Designing an antibody Fv against a Streptomyces DUF6233 domain-containing protein

Target sequence: MPPPEWLIERGLDRSSLVAVHTGDCWDPGKRQMPATREQARDAIRQQVPACSKCRPDTRLGLLE

Starting Fv: VH: QITLKESGPTLVKPTQTLTLTCTFSGFSMDDDGIGVSWIRQPPGKALEWLALINNYDVKENNPSLKSRLTVTKDTSKNQVVLTMTNMDPVDTATYYCARSYGSDGFDYWGQGTLVTVSS VL: DIQMTQSPSSLSTSVGDRVTITCRASQGILNYLAWYQQKPGKAPKLLIYEASTLQSGVASRFSGSGSGTDFTFTISSLQPEDVATYFCQQNLSPSMTFGQGTKLEIK

Folding the sequences together gives this model.
């Protein structure tokens, strides 16, 4: 099954957001949620960490 | 209970293709955060990571062996398969499959299978 | 590839002693470092992941610390069953590189 373009990793409560990943991240966390581009951008804008392994912030053009 | 087991030939001639199957239980390749890797260890030497496949079918190969390795999965059979082409005596090693869960290291390993490459 | 250099390569010490093994990465790996124990003829056993988190079921005498490039693994009081080879491993970047190992023996 092809990966989605973006993934968001959730916390243990399944409502908090822990990290944003590209869909091709080899390690997209334990509690994964497929995401749209806008959901990924919104999460990073809200200071959800960008994964250091796949660098979604770079791919989205958001360097902060 | 989580278990993994490697199966395949134990003796391979130089230039042949090795196919190894990892059969596991207690988890599914559909589970969030799951990856399965192949790792080998030549006798008396360090471990060498070969390849991984995760629950989203993302694949990574060791760059030094990249063109020789193919990893695939069959989720319905709880299997991951490694194919390694053009085997050479230096590839003689114990081959392991191992599970990862998120960024936790390799938390469950098979017992390993020794593959000898010899004419 | 990110190179992982362990030190020392071998160590012989007494039961009850504190054991320290270091691992250095050739570039920053944040805290994406694991430690494994391997006994002869057996698969490695995960002891510590994310530099300092103890795997479930692992004795509390094992600990890890460090971040970036310099990492330390400690056995607070060596036990006879701890005779093994210990490996560090980075999991920030494929090739998921392992250190060459530290062989631990009892005098």
């Amino acid at each position: 099954m092809p990966p989605p373009e973006w993934l968001i990793e959730r916390g243990l409560d399944r409502s908090s957001l822990v990290a944003v990943h590209t869909g091709d991240c080899w390690d997209p966390g334990k509690r994964q949620m497929p995401a749209t581009r806008e959901q990924a951008r919104d999460a990073i804008r809200q200071q959800v960490p960008a994964c250091s392994k796949c660098r979604p912030d770079t791919r989205l053009g958001l360097l902060e | 209970q989580i278990t993994l087991k490697e199966s395949g030939p134990t003796l391979v001639k130089p230039t042949q293709t090795l196919t190894l199957t990892c059969t596991f239980s207690g988890f599914s390749m559909d589970d969030d955060g799951i990856g399965v890797s192949w790792i080998r260890q030549p006798p008396g030497k360090a471990l060498e990571w070969l390849a991984l496949i995760n629950n989203y079918d993302v694949k990574e190969n060791n760059p030094s062996l990249k063109s020789r390795l193919t990893v695939t999965k069959d989720t319905s059979k709880n299997q991951v398969v490694l194919t390694m082409t053009n085997m050479d005596p230096v590839d003689t090693a114990t081959y392991y499959c191992a599970r990862s869960y998120g960024s936790d290291g390799f938390d469950y390993w098979g017992q390993g299978t020794l593959v000898t490459v010899s004419s | 590839d990110i190179q992982m250099t362990q030190s020392p390569s071998s160590l012989s010490t007494s039961v009850g002693d504190r054991v320290t093994i270091t691992c250095r990465a050739s570039q920053g790996i944040l805290n994406y470092l694991a430690w494994y124990q391997q006994k002869p003829g057996k698969a490695p056993k995960l002891l510590i992941y994310e530099a300092s988190t103890l795997q479930s079921g692992v004795a509390s005498r094992f600990s890890g610390s460090g971040s970036g490039t310099d990492f330390t693994f400690t056995i607070s009081s060596l036990q006879p069953e701890d005779v093994a080879t210990y490996f560090c491993q980075q999991n920030l970047s494929p090739s998921m590189t392992f250190g060459q190992g530290t062989k631990l023996e009892i005098k």

The site centres on the target loop G23 to R31, which offers an aromatic W26, charged side chains and backbone hydrogen-bonding groups. Target L7 and Q32, on strands, and S52 and K53, on another loop, complete it. Antibody residues are labelled heavy or light and numbered sequentially along each chain. All structures and binding effects here are computed, not measured, and may be mistaken. Each round is compared with the working design, the best so far, and only swaps that improve on it carry forward.

1. Q: Heavy L52 and light M96 rest against target W26, while heavy N54 hydrogen-bonds to the backbone of target C25 and W26. What do heavy L52->V, heavy N54->G and light M96->W do? A: Computed binding goes down sharply, and no reliable pose emerges. Glycine cannot supply asparagine's side-chain bonds, a plausible cause, though the other swaps may contribute.

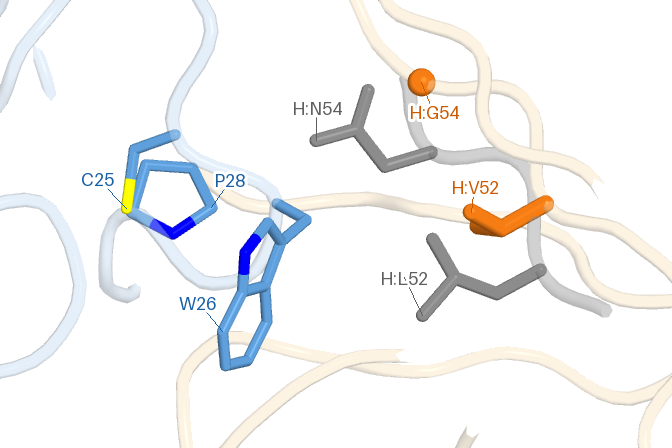
Heavy N54->G and L52->V near target C25, W26 and P28, with old side chains gray, new ones orange and target residues blue. Dashes in these pictures mark polar contacts in a single prediction; the discussion ignores those that don't recur across predictions.

2. Q: What about heavy N54->Y at that backbone contact, with heavy S103->P, where serine grazes target D27 and K53? A: The pair scores far below the working design, and its placement is uncertain. Tyrosine may not fit where asparagine does, and proline may distort CDR-H3.

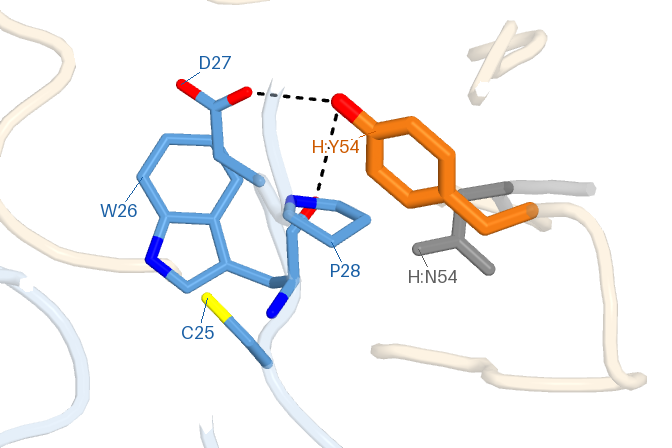
Heavy N54->Y beside target C25 through P28.

3. Q: Heavy D57 has no lasting target contact, and light L30 brushes target S52. How do heavy D57->M and light L30->Q fare alongside heavy N54->W? A: They bring a large predicted loss, with no dependable pose. Losing heavy N54's backbone bonds is again the likeliest explanation.

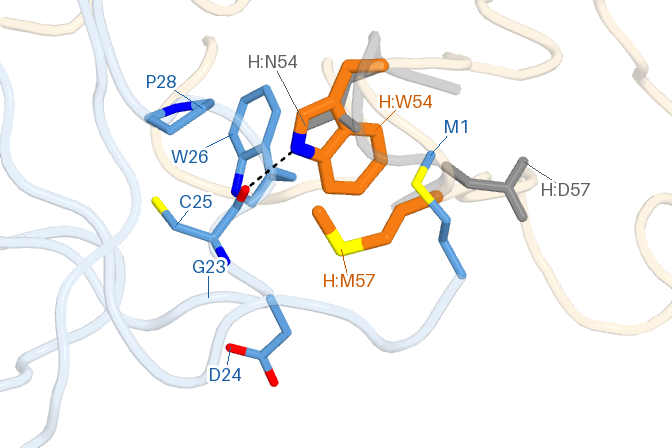
Heavy N54->W and D57->M near target D24, C25 and W26.

4. Q: Heavy E60 lies against target W26, and heavy G102 skims target D27, G29 and K30. What follows from heavy E60->F and G102->Y? A: The variant underperforms badly in silico and cannot be placed with confidence. A ring replacing glycine so near the loop may crowd it, but neither swap is tested alone.

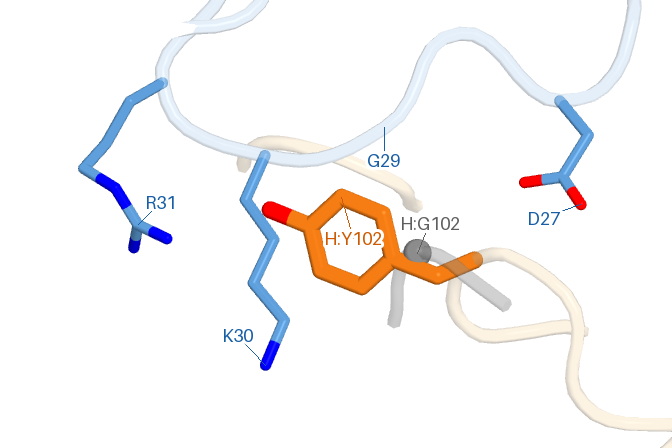
Heavy G102->Y beside target D27, G29, K30 and R31.

5. Q: Heavy D32 touches target Q32 and hydrogen-bonds to its backbone, while heavy L52 meets target W26. What do heavy D32->Y and L52->H change? A: Computed binding goes down. Tyrosine keeps the packing without the bond, histidine scarcely reaches target W26, and heavy Y56 and E60 lose contact with target Q32 and W26, respectively. A looser fit probably accounts for it.

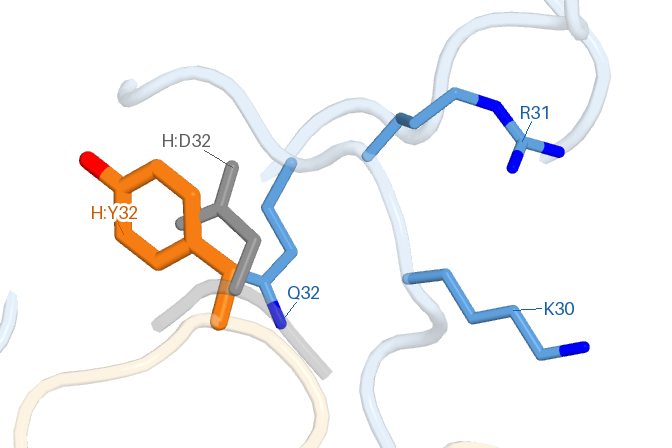
Heavy D32->Y beside target K30, R31 and Q32.

6. Q: Heavy N54 bonds to the target loop's backbone, and heavy N55 to target Q32. How does the design respond to heavy N54->F and N55->E? A: It comes out far behind in the prediction, without a trustworthy pose. Neither new side chain normally donates hydrogen bonds as an amide does, which likely matters here.

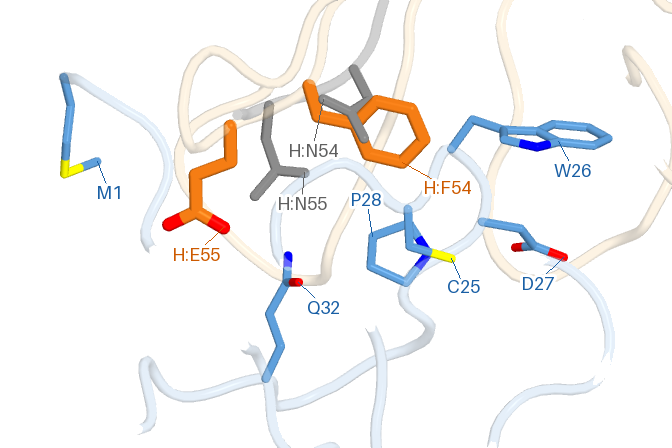
Heavy N54->F and N55->E near target C25, W26 and Q32.

7. Q: Heavy D32 bonds to target Q32's backbone, and heavy G33 lightly touches target G29, K30 and Q32. What happens with heavy D32->E and G33->Q? A: The result is a predicted loss, and the pose is unresolved. Longer side chains may lack room this close to the target.

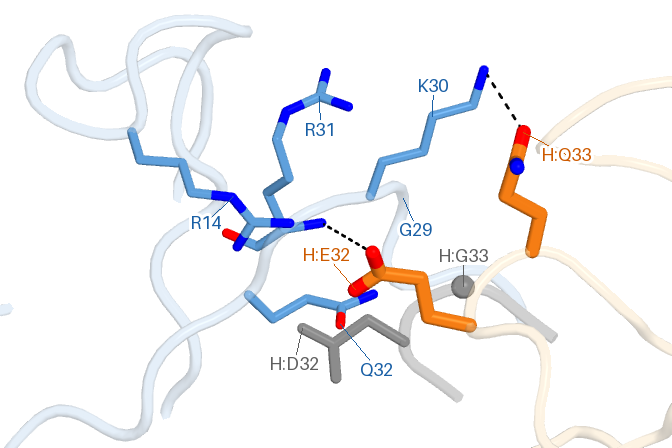
Heavy D32->E and G33->Q near target G29 through Q32.

8. Q: Heavy Y56 leans on target P4, L7 and Q32, and heavy E60 on target W26. Where do heavy Y56->L and E60->R lead? A: Computed binding goes up, and both enter the working design. Leucine settles against target P28, while arginine hydrogen-bonds to target D24's backbone. A positive charge near that acidic residue may help, although the credit cannot be divided.

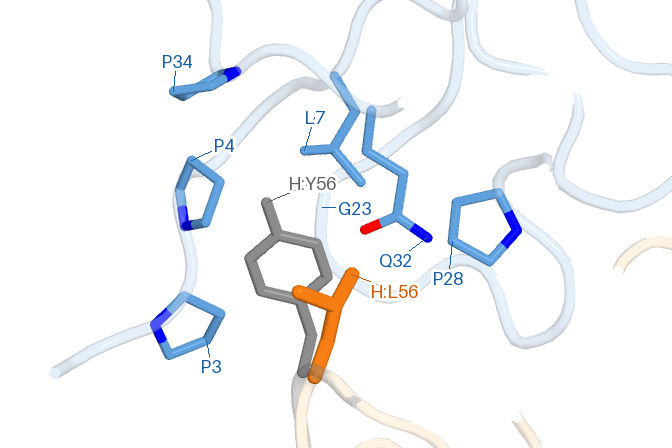
Heavy Y56->L among target P4, L7, P28 and Q32.

9. Q: Light L30 brushes target S52, and light P94 sits against target W26. What comes of light L30->I and P94->S? A: The variant outperforms the working design in silico and replaces it. Both positions keep their previous contacts, leaving the gain unexplained.

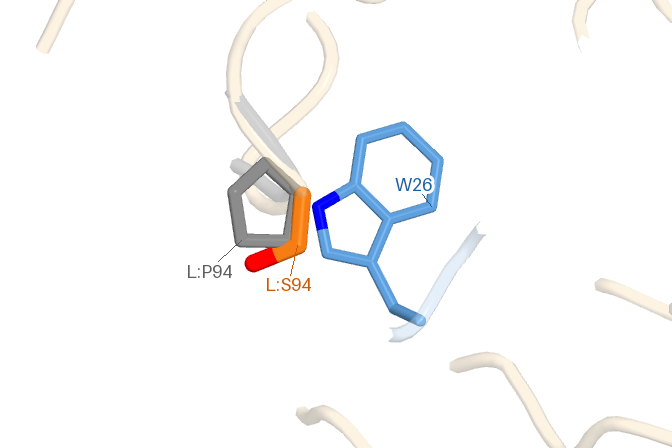
Light P94->S beside target W26.

10. Q: Heavy V58 covers target D24 to W26, while heavy R60 and light N91 hydrogen-bond to target D24 and K53, respectively. How do heavy V58->I, heavy R60->Q and light N91->R compare? A: They score below the working design. Heavy I58 and light R91 preserve their contacts, but heavy Q60 only grazes target W26. Heavy D32 leaves target Q32 for a salt bridge with target R14, and heavy N54 releases target C25. The lost bonds to target backbone are the probable cost.

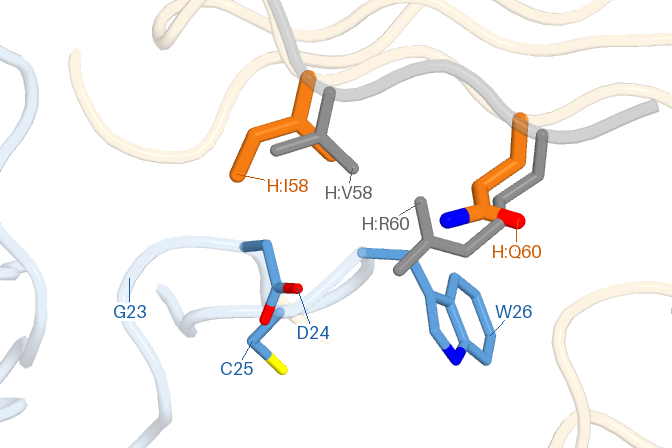
Heavy V58->I and R60->Q beside target G23 through W26.

11. Q: Heavy N54 and V58 meet the target around C25 and W26, and heavy S103's backbone now bonds to target D27. What about heavy N54->W, V58->R and S103->N? A: A large predicted loss follows, with no credible pose. Added bulk and the missing heavy N54 amide may both disrupt the fit.

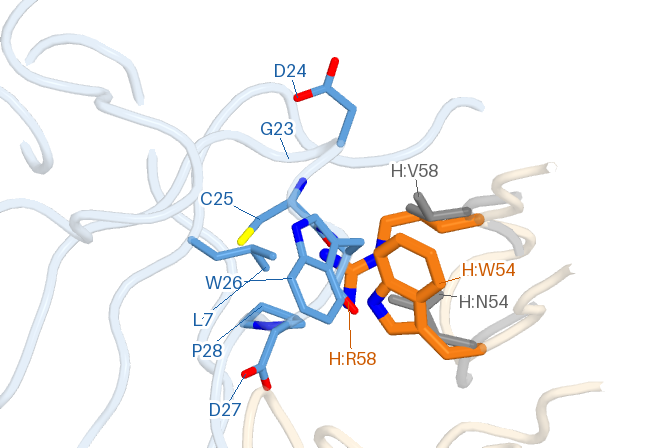
Heavy V58->R and N54->W, overlaid on the earlier design's pose, near target G23 through P28.

12. Q: Neither heavy D30 nor heavy G105 touches the target consistently. What do heavy D30->S and G105->A do? A: The design comes out behind in the prediction. Neither new residue makes steady contact, and heavy D32 adds packing against target K30, so the contacts offer no clear cause.

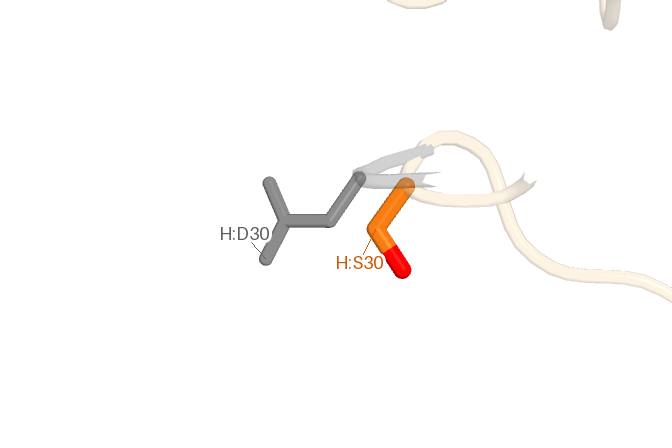
Heavy D30->S, with no target residue close enough to show.

13. Q: Light N91's backbone bonds to target K53, and light S94 contacts target W26. How do light N91->D and S94->P fare? A: They underperform in silico. Both contacts survive, aspartate adds a salt bridge to target K53, and heavy S103 and light L92 gain contacts. However, the new acid sits near target D27, so repulsion, the returning proline or both may outweigh these additions.

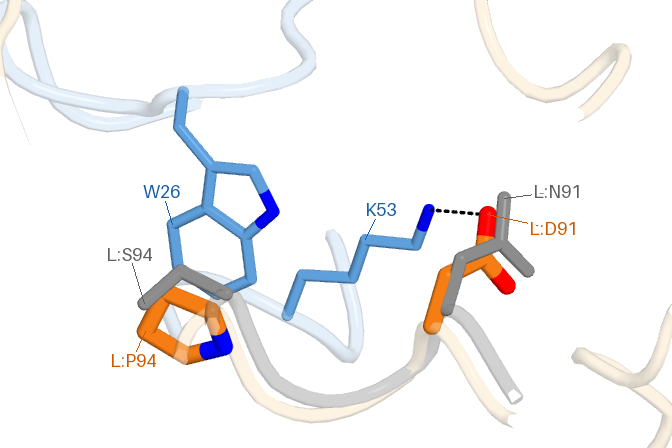
Light N91->D and S94->P with target W26 and K53.

14. Q: Heavy D32 holds target Q32's backbone, and heavy V58 lies along target D24 to W26. What results from heavy D32->H and V58->Y? A: Computed binding falls steeply, and the pose is unreliable. The rings may be too bulky for spaces that shorter side chains fill.

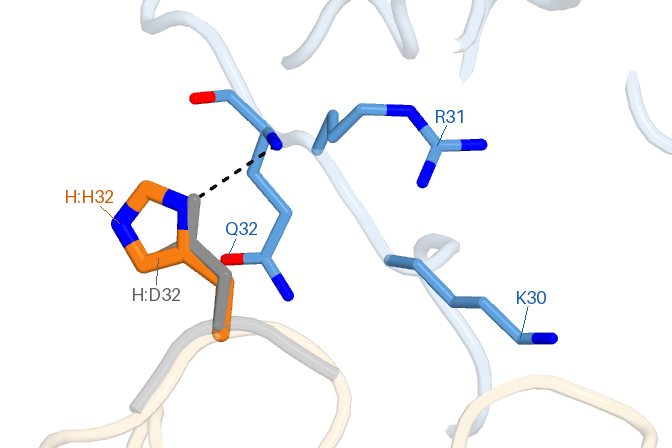
Heavy D32->H beside target K30, R31 and Q32.

15. Q: Heavy L56 touches target P28, and heavy D104 forms a salt bridge with target K30. What do heavy L56->Y and D104->T bring? A: They bring a predicted loss. Tyrosine reaches target L7, P28 and Q32, but threonine makes no lasting contact. Heavy D32 shifts to target K30 and R31, and both it and heavy N55 lose their bonds to target Q32. Broader packing apparently cannot repay the lost polar interactions.

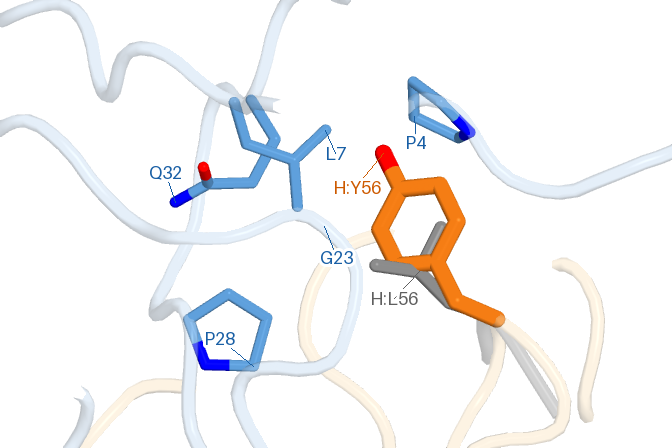
Heavy L56->Y among target L7, P28 and Q32.

16. Q: Heavy Y101 rests on target K30, whose charge pairs with heavy D104. What happens with heavy Y101->E and D104->Y? A: The prediction is about level, so the working design stays. Glutamate takes over the salt bridge, while tyrosine contacts target W26 and D27 and bonds to the former's backbone. Heavy D32 rearranges its bonds and heavy N54 loses target C25, so gains and losses may cancel.

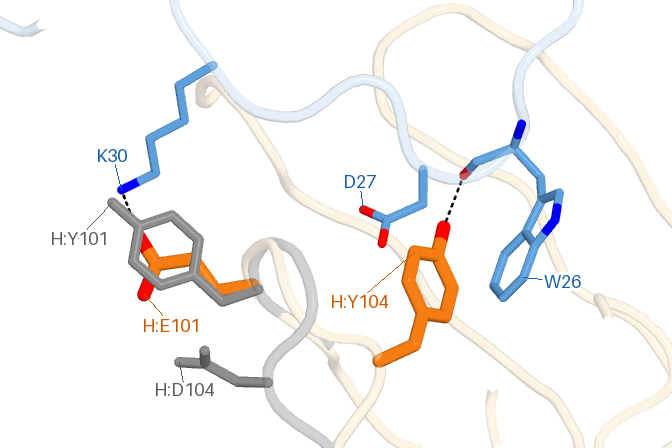
Heavy D104->Y and Y101->E near target W26, D27 and K30, with the old binder overlaid on the new pose.

17. Q: Heavy N55 hydrogen-bonds to target Q32, and light I30 skims target S52. Where do heavy N55->Q and light I30->T leave the design? A: It scores below the working design. Glutamine merely brushes target P28 and Q32, threonine loses touch, and heavy D32's bond to target Q32 disappears. The longer amide probably misses the geometry that asparagine achieves.

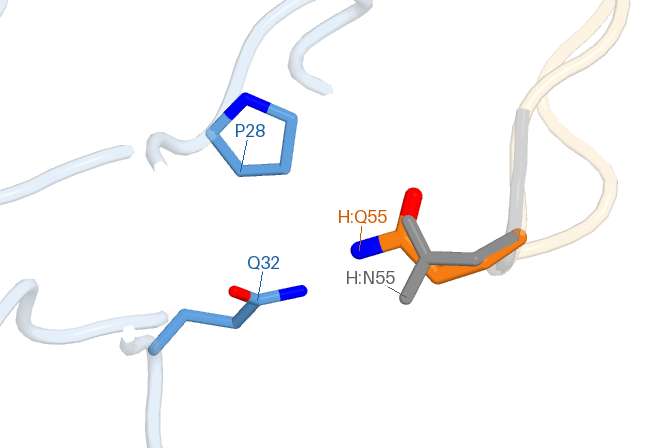
Heavy N55->Q beside target P28 and Q32.

18. Q: Heavy G35, K59 and G105 make no steady target contact. What follows from heavy G35->I, K59->R and G105->A? A: The result is a predicted gain, and all are kept. Only isoleucine makes steady contact, against target W26 and D27. Heavy G33 gains a backbone-to-backbone bond with target G29 and heavy D32 meets target K30, while heavy L56 leaves target P28 and heavy D104 loses its bridge to target K30. Filling space beside the tryptophan plausibly helps, though that swap is not isolated.

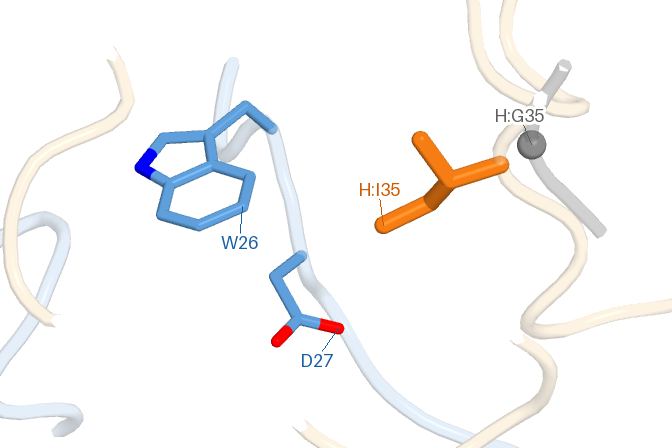
Heavy G35->I beside target W26 and D27.

Round 18 gives the best design, far ahead of the start in the prediction and with a confidently modelled interface. It carries heavy G35->I, Y56->L, K59->R, E60->R and G105->A, plus light L30->I and P94->S.

Final Fv: VH: QITLKESGPTLVKPTQTLTLTCTFSGFSMDDDGIIVSWIRQPPGKALEWLALINNLDVRRNNPSLKSRLTVTKDTSKNQVVLTMTNMDPVDTATYYCARSYGSDAFDYWGQGTLVTVSS VL: DIQMTQSPSSLSTSVGDRVTITCRASQGIINYLAWYQQKPGKAPKLLIYEASTLQSGVASRFSGSGSGTDFTFTISSLQPEDVATYFCQQNLSSSMTFGQGTKLEIK

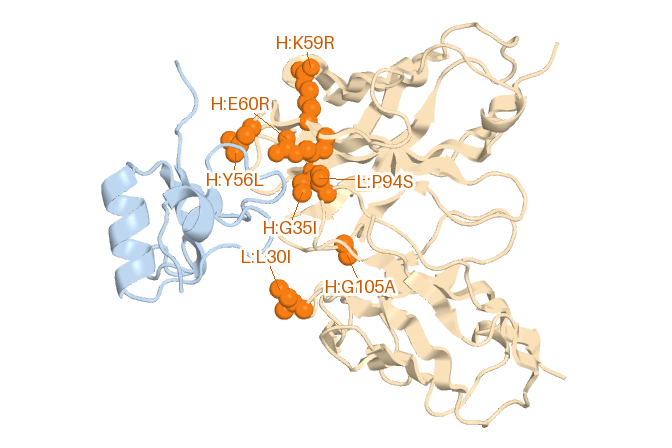
The final complex, with the target pale blue, the binder pale orange and side chains changed from the start as orange spheres.

The predictions favor surrounding target W26 with nonaromatic side chains: hydrophobic heavy I35, L52 and V58 and light M96, plus small light S94. They also favor hydrogen bonds to target backbone, from heavy N54 to C25 and W26, heavy R60 to D24, heavy D32 to Q32 and heavy G33 to G29. Heavy N55's short amide suits target Q32. The rings of heavy Y101 and light Y32 lie against target K30 and K53, respectively, and an acid paired with either lysine appears useful. Heavy D104 ends up bridging to target K53, despite lying near target D27.

The predictions argue against replacing heavy N54, enlarging heavy D32, G33, N55, V58 or G102, or placing an acid at light 91. Because the swaps come in groups, each of these preferences remains an inference.